The target is TusB, a sulfurtransferase complex subunit from a Deltaproteobacteria bacterium, and the binder is a 122-residue nanobody.

Target sequence: MGTLFIFSKSPWIRRDMETWLPRVGENDQVMLIQDAVLALKKGSAAGISGRLSALRGRLWALEADLAARGLGPGGASVVDYAGAVELIAQARRVLAL

Starting nanobody: QVQLQESGGGSVQPGGSLTLSCAASGYTDGIVAMGWFRQAPGKENEGVAAIDLRSGSTTYADSVKGRFTISRDNAKDTVYLRMNSLKPEDTAIYYCASMEINRSGTYYRFYWGQGTQVTVSS

Modelled complex:
Amino acid sequence: MGTLFIFSKSPWIRRDMETWLPRVGENDQVMLIQDAVLALKKGSAAGISGRLSALRGRLWALEADLAARGLGPGGASVVDYAGAVELIAQARRVLAL
Amino acid sequence: QVQLQESGGGSVQPGGSLTLSCAASGYTDGIVAMGWFRQAPGKENEGVAAIDLRSGSTTYADSVKGRFTISRDNAKDTVYLRMNSLKPEDTAIYYCASMEINRSGTYYRFYWGQGTQVTVSS
């Protein structure tokens, strides 16, 4: 039960993922919401793409935000709003980035 | 902007039942999910149950499936956790949590209450 890192901004506009993904530990989770789900689009920057692949089983994407942008899960586990609340509720700490 | 008030906690014997409620107030138009988590002394937080208020989909922790039921009041921003067949390991402070988004999906907020104690003991 570590830190839940929540990214909400597009990797094409903000460098939040470049800054924070190297700090995600083995007990931490990552959730992508809003425009951050664009990081799962094929052709994303190689540095981010590799770090996201290393998060298998600890990477989540909000279903509504994927659907709104016509994206598949891209290696992330998919959660609806209930799943998102539970991820937040069970985390020791939440960092909204 | 959103306030959550839990109620319904108390002491029961093993096998007993309790129903918790969580009332949301303030600017509740954007609430899309509500749920429960719990924390027992010396343990980490454990998610218990949640409901997606737009689809009605529910999620439960394995430890409570078949015993606990989350539901909502359609006329109010209130959710309930009906807890049956309570066990000593269910003893914890139960917290309500909620997720709010704006109409365009560009703004997310998460809220939780102050908790209500549930004690299951002989």

The site centres on the target helix running from Y81 to Q90, with acidic D80 just before it and I33, Q34, L62 and D65 nearby. Residues are numbered sequentially along each chain, not by an antibody scheme. All structures and outcomes here are computational predictions rather than laboratory measurements. Each trial edits the baseline, the best design so far, and is compared with it.

## Trial 1: position 108

The edit is Y to V at position 108, in CDR3. The tyrosine lies against target I33, Q34 and L62 and hydrogen-bonds to D65.

The variant underperforms badly in silico and is dropped. No reliable binding arrangement emerges, probably because valine has neither the ring's reach nor its hydroxyl.

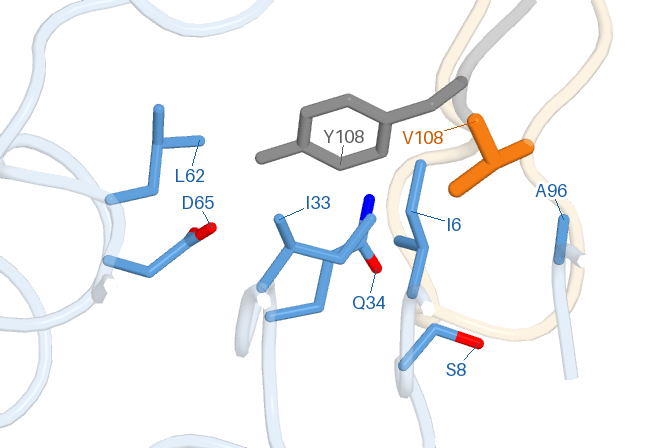
Y to V at position 108 near target I33, Q34, L62 and D65, with the old side chain gray, the new one orange and target residues blue. Here and below, any dashes link polar atoms that lie close in one sampled model; only those that persist from model to model count as bonds in the text.

## Trial 2: position 32

In CDR1, the edit is V to M at position 32, where valine touches target Y81.

Predicted affinity is lower, so valine stays. The variant cannot be placed with confidence; the longer methionine may fit poorly beside the target's ring.

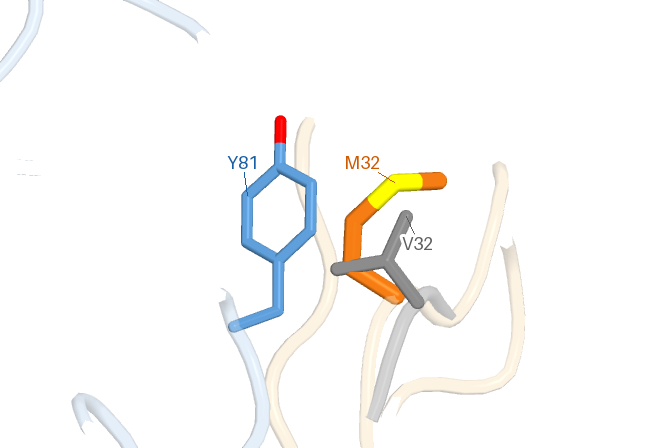
V to M at position 32, with target Y81.

## Trial 3: position 106

This trial makes T to S at position 106, in CDR3, whose backbone hydrogen-bonds to target Q34.

The modelled interaction is essentially unchanged, and the baseline stands. Serine keeps the backbone bond, suggesting that threonine's methyl group matters little.

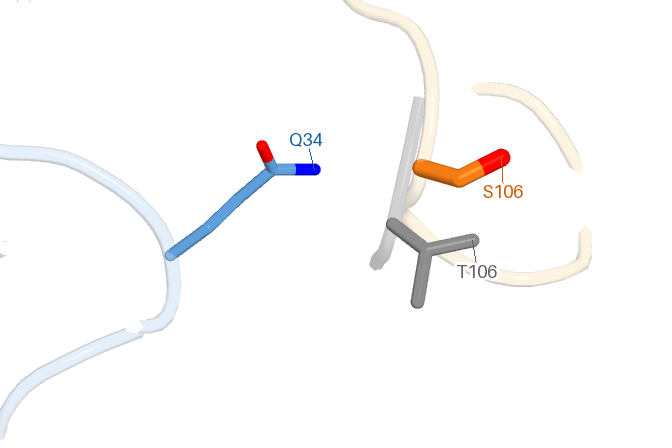
T to S at position 106, with target Q34.

## Trial 4: position 97

The edit is A to L at position 97, at the base of CDR3. Alanine only grazes target V85.

The variant outperforms in silico and becomes the baseline. Leucine reaches target V85, I88 and A89, and binder A50 gains contact with V85. The larger side chain likely fills spare room against the helix's nonpolar face.

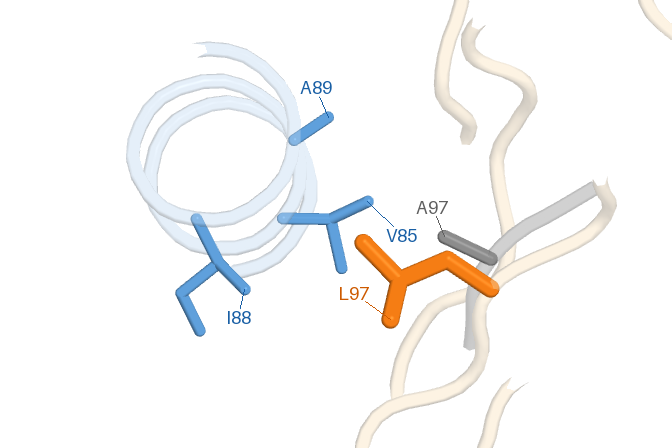
A to L at position 97, with target V85, I88 and A89.

## Trial 5: position 110

Next comes F to Y at position 110, in CDR3, where phenylalanine rests against target I88.

The modelled interaction gets weaker, and the edit is discarded. Tyrosine touches I88 and also V94, but other contacts shift both ways, with binder M99 losing target Y81 and binder W112 losing I88. A hydroxyl may be poorly suited to this hydrophobic patch.

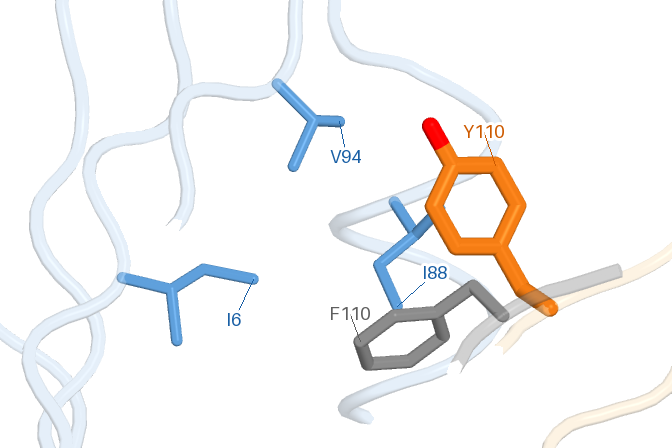
F to Y at position 110, with target I6, I88 and V94.

## Trial 6: position 110

The edit F to L at position 110 replaces the same ring beside target I88.

Leucine underperforms in silico and is not kept. It still meets I88, but binder L97 and W112 no longer do. A smaller side chain seems to support this nonpolar cluster less well.

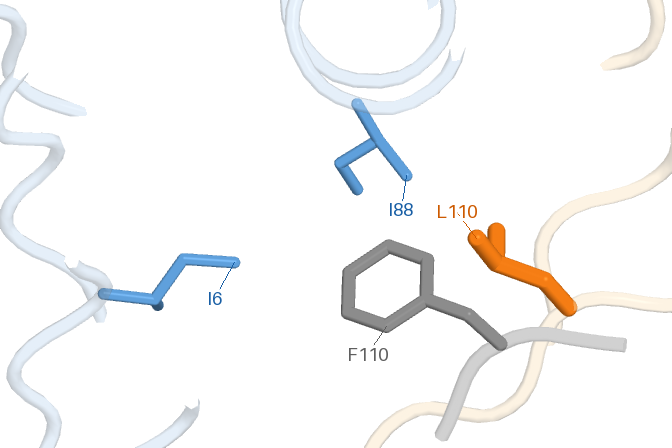
F to L at position 110, with target I6 and I88.

## Trial 7: position 105

Here the edit is G to N at position 105, in CDR3. Glycine's backbone hydrogen-bonds to target Q34.

Predicted affinity holds about level, so glycine remains. Asparagine makes the same bond, which needs no particular side chain, and appears to add nothing of its own.

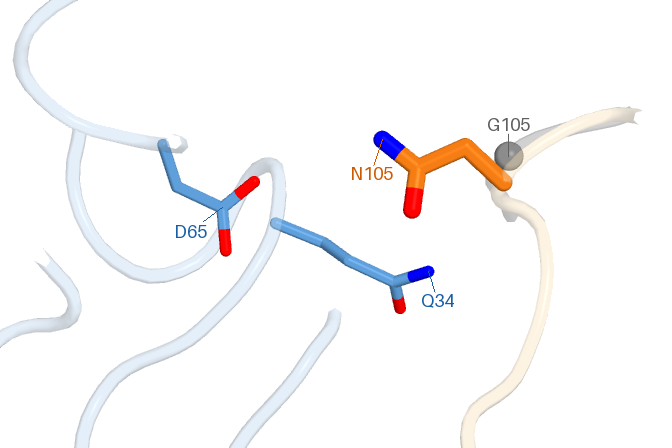
G to N at position 105, with target Q34 and D65.

## Trial 8: position 110

The edit is F to V at position 110, again replacing the phenylalanine that contacts target I88.

Predicted affinity is lower, and the baseline is retained. Valine keeps the I88 contact, while binder A33 gains target V85 and binder M99 loses Y81. Like leucine, it probably covers too little surface.

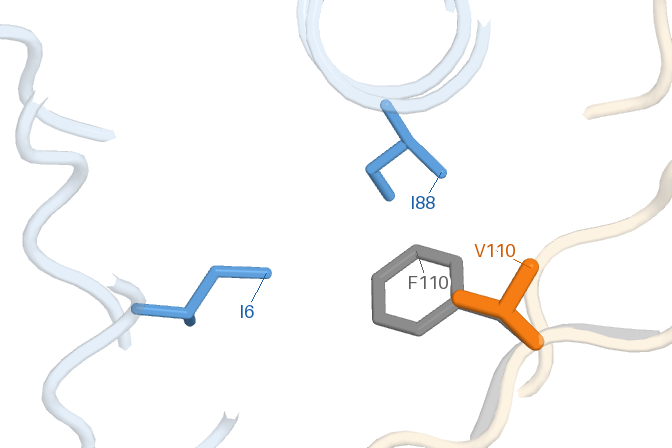
F to V at position 110, with target I6 and I88.

## Trial 9: position 52

In CDR2, the edit is D to Y at position 52. Aspartate touches target Y81 and hydrogen-bonds to its backbone, while sitting near the like charge of target D80.

The modelled interaction gets much weaker, so aspartate stays. No dependable complex is predicted. Losing the hydrogen bond and adding a bulky ring plausibly cost more than relieving the repulsion gains.

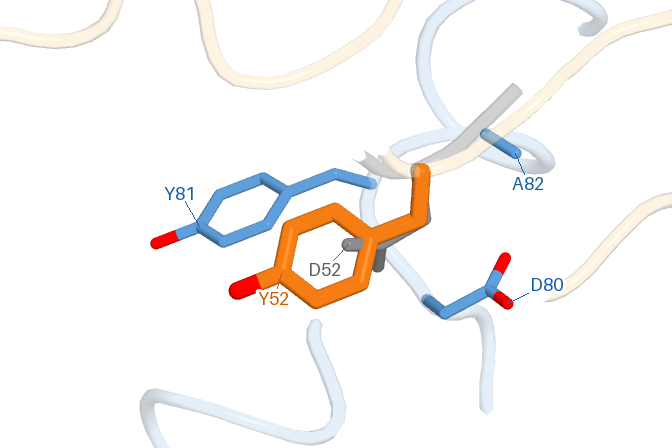
D to Y at position 52, with target D80, Y81 and A82.

## Trial 10: position 35

This trial makes G to I at position 35, at the end of CDR1. Glycine has only marginal contact with target V85.

In silico, the variant underperforms by a wide margin and is set aside. Its placement is uncertain. A branched side chain may crowd the target helix or disturb the nanobody's own fold.

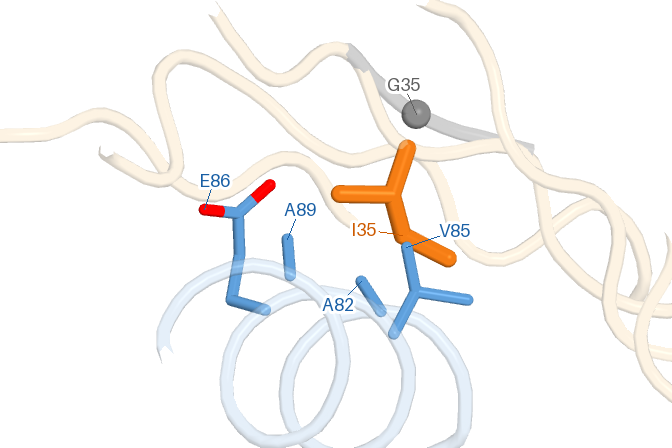
G to I at position 35, laid onto the earlier design's pose, with target A82, V85, E86 and A89.

## Trial 11: position 57

The edit is S to H at position 57, in CDR2, where serine hydrogen-bonds to target D80.

The two designs perform about equally in silico, and serine is kept. Histidine also bonds to D80, so either polar side chain apparently serves.

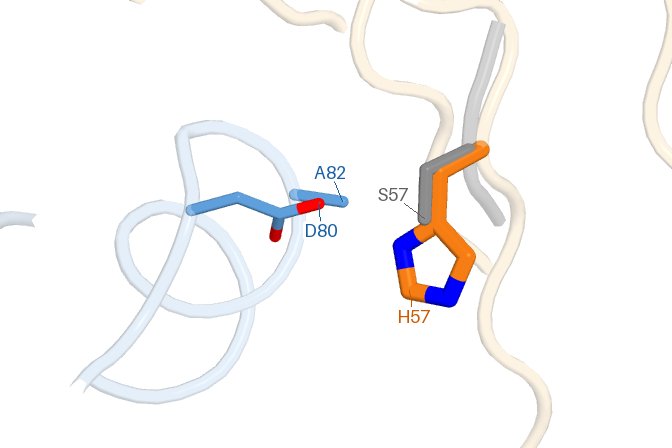
S to H at position 57, with target D80 and A82.

## Trial 12: position 110

Now the edit is F to W at position 110, where the baseline's phenylalanine contacts target I88.

Predicted affinity is higher, making this the new baseline. Tryptophan spans target I6, I88, V94 and A96, although binder W112 loses I88 and binder A50 loses V85. Its broad, mostly nonpolar rings likely cover a patch that leucine and valine underfill and tyrosine's hydroxyl suits poorly.

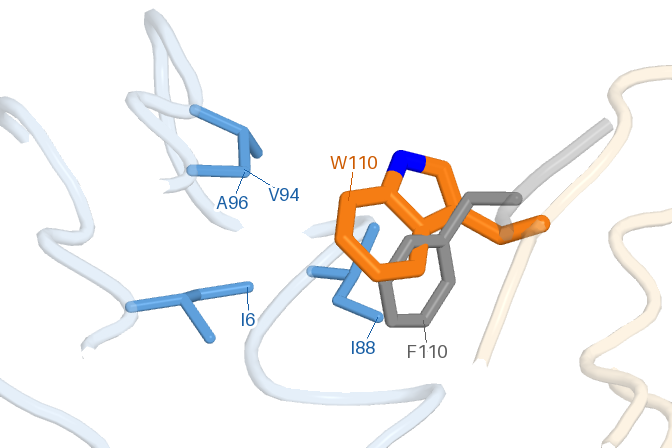
F to W at position 110, with target I6, I88, V94 and A96.

## Trial 13: position 99

The edit is M to S at position 99, in CDR3. Methionine nestles against target Y81, A84 and V85.

Predicted affinity is far lower, and methionine stays. No trustworthy arrangement is found; short, polar serine presumably leaves a gap in the hydrophobic centre of the interface.

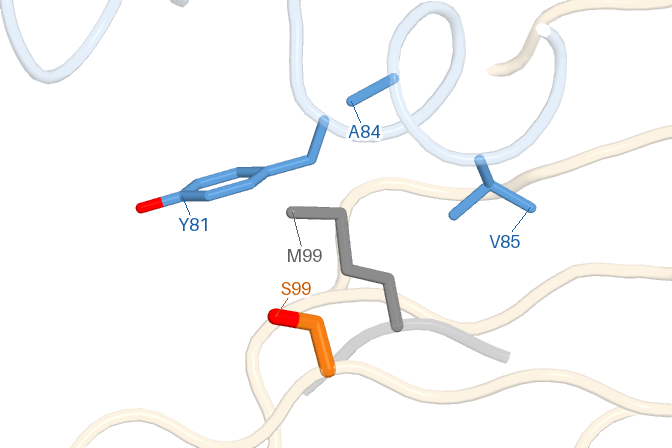
M to S at position 99, with target Y81, A84 and V85.

## Trial 14: position 33

In CDR1, the edit is A to Y at position 33, where alanine touches target Y81 and V85.

The variant underperforms heavily in silico and is dropped. It has no well-defined position on the target. Alanine already reaches the helix, so there is probably no room for a ring.

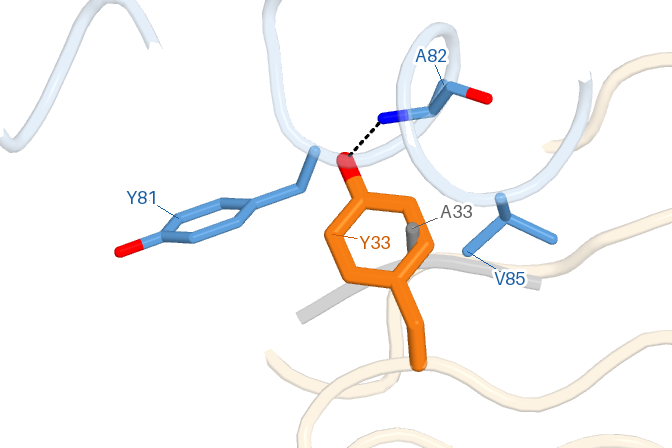
A to Y at position 33, with target Y81, A82 and V85.

## Trial 15: position 51

This trial makes I to P at position 51, in CDR2. Isoleucine just brushes target A82.

The modelled interaction gets far weaker, leaving the baseline in place. The complex cannot be modelled reliably, which so slight a contact does not explain. Proline may distort the strand leading to binder D52.

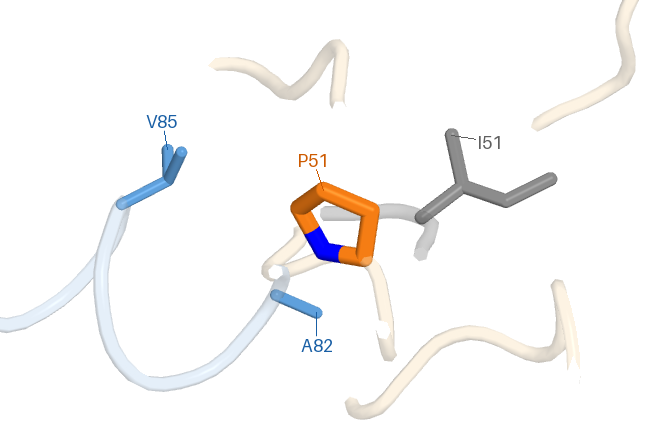
I to P at position 51, laid onto the earlier design's pose, with target A82 and V85.

## Trial 16: position 59

The edit is T to R at position 59, in CDR2. Threonine makes only glancing contact with target A82 and E86.

The modelled interaction gets stronger, and the edit is carried forward. Arginine forms salt bridges with target D80 and E86 and lies along A82 and G83. Binder A50 regains V85 and W112 regains I88, though F37 loses V85 and E86. Arginine's length and positive charge likely suit this acidic edge.

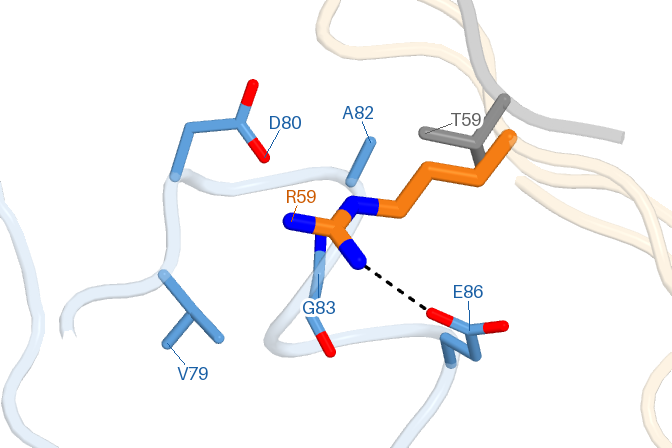
T to R at position 59, with target V79, D80, A82, G83 and E86.

## What the target wants

The best design combines A to L at position 97, F to W at position 110 and T to R at position 59. It far outperforms the start in silico, although its predicted interface is only moderately certain.

Final nanobody: QVQLQESGGGSVQPGGSLTLSCAASGYTDGIVAMGWFRQAPGKENEGVAAIDLRSGSTRYADSVKGRFTISRDNAKDTVYLRMNSLKPEDTAIYYCLSMEINRSGTYYRWYWGQGTQVTVSS

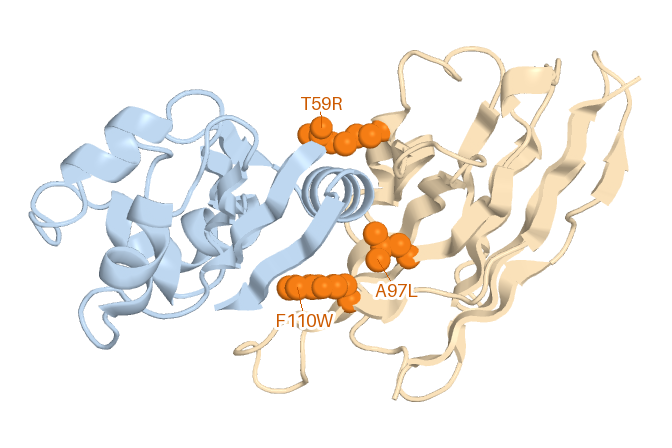
The final complex, with the target pale blue, the binder pale orange and side chains that differ from the start as orange spheres.

The predictions favor hydrophobic coverage of the target helix and the patch beside it: binder L97 against V85, I88 and A89, M99 against Y81, A84 and V85, and W110 across I6, I88, V94 and A96. Around this core, they favor tyrosine at binder position 108 facing target Q34 and D65, arginine at 59 between target D80 and E86, and aspartate at 52 bonding to the Y81 backbone. Binder positions 57, 105 and 106 tolerate the swaps tried, all of which preserve their hydrogen bonds.

The predictions argue against extra bulk at binder positions 32, 33, 35 and 52, proline at 51, smaller side chains at 99, 108 and 110, and tyrosine at 110.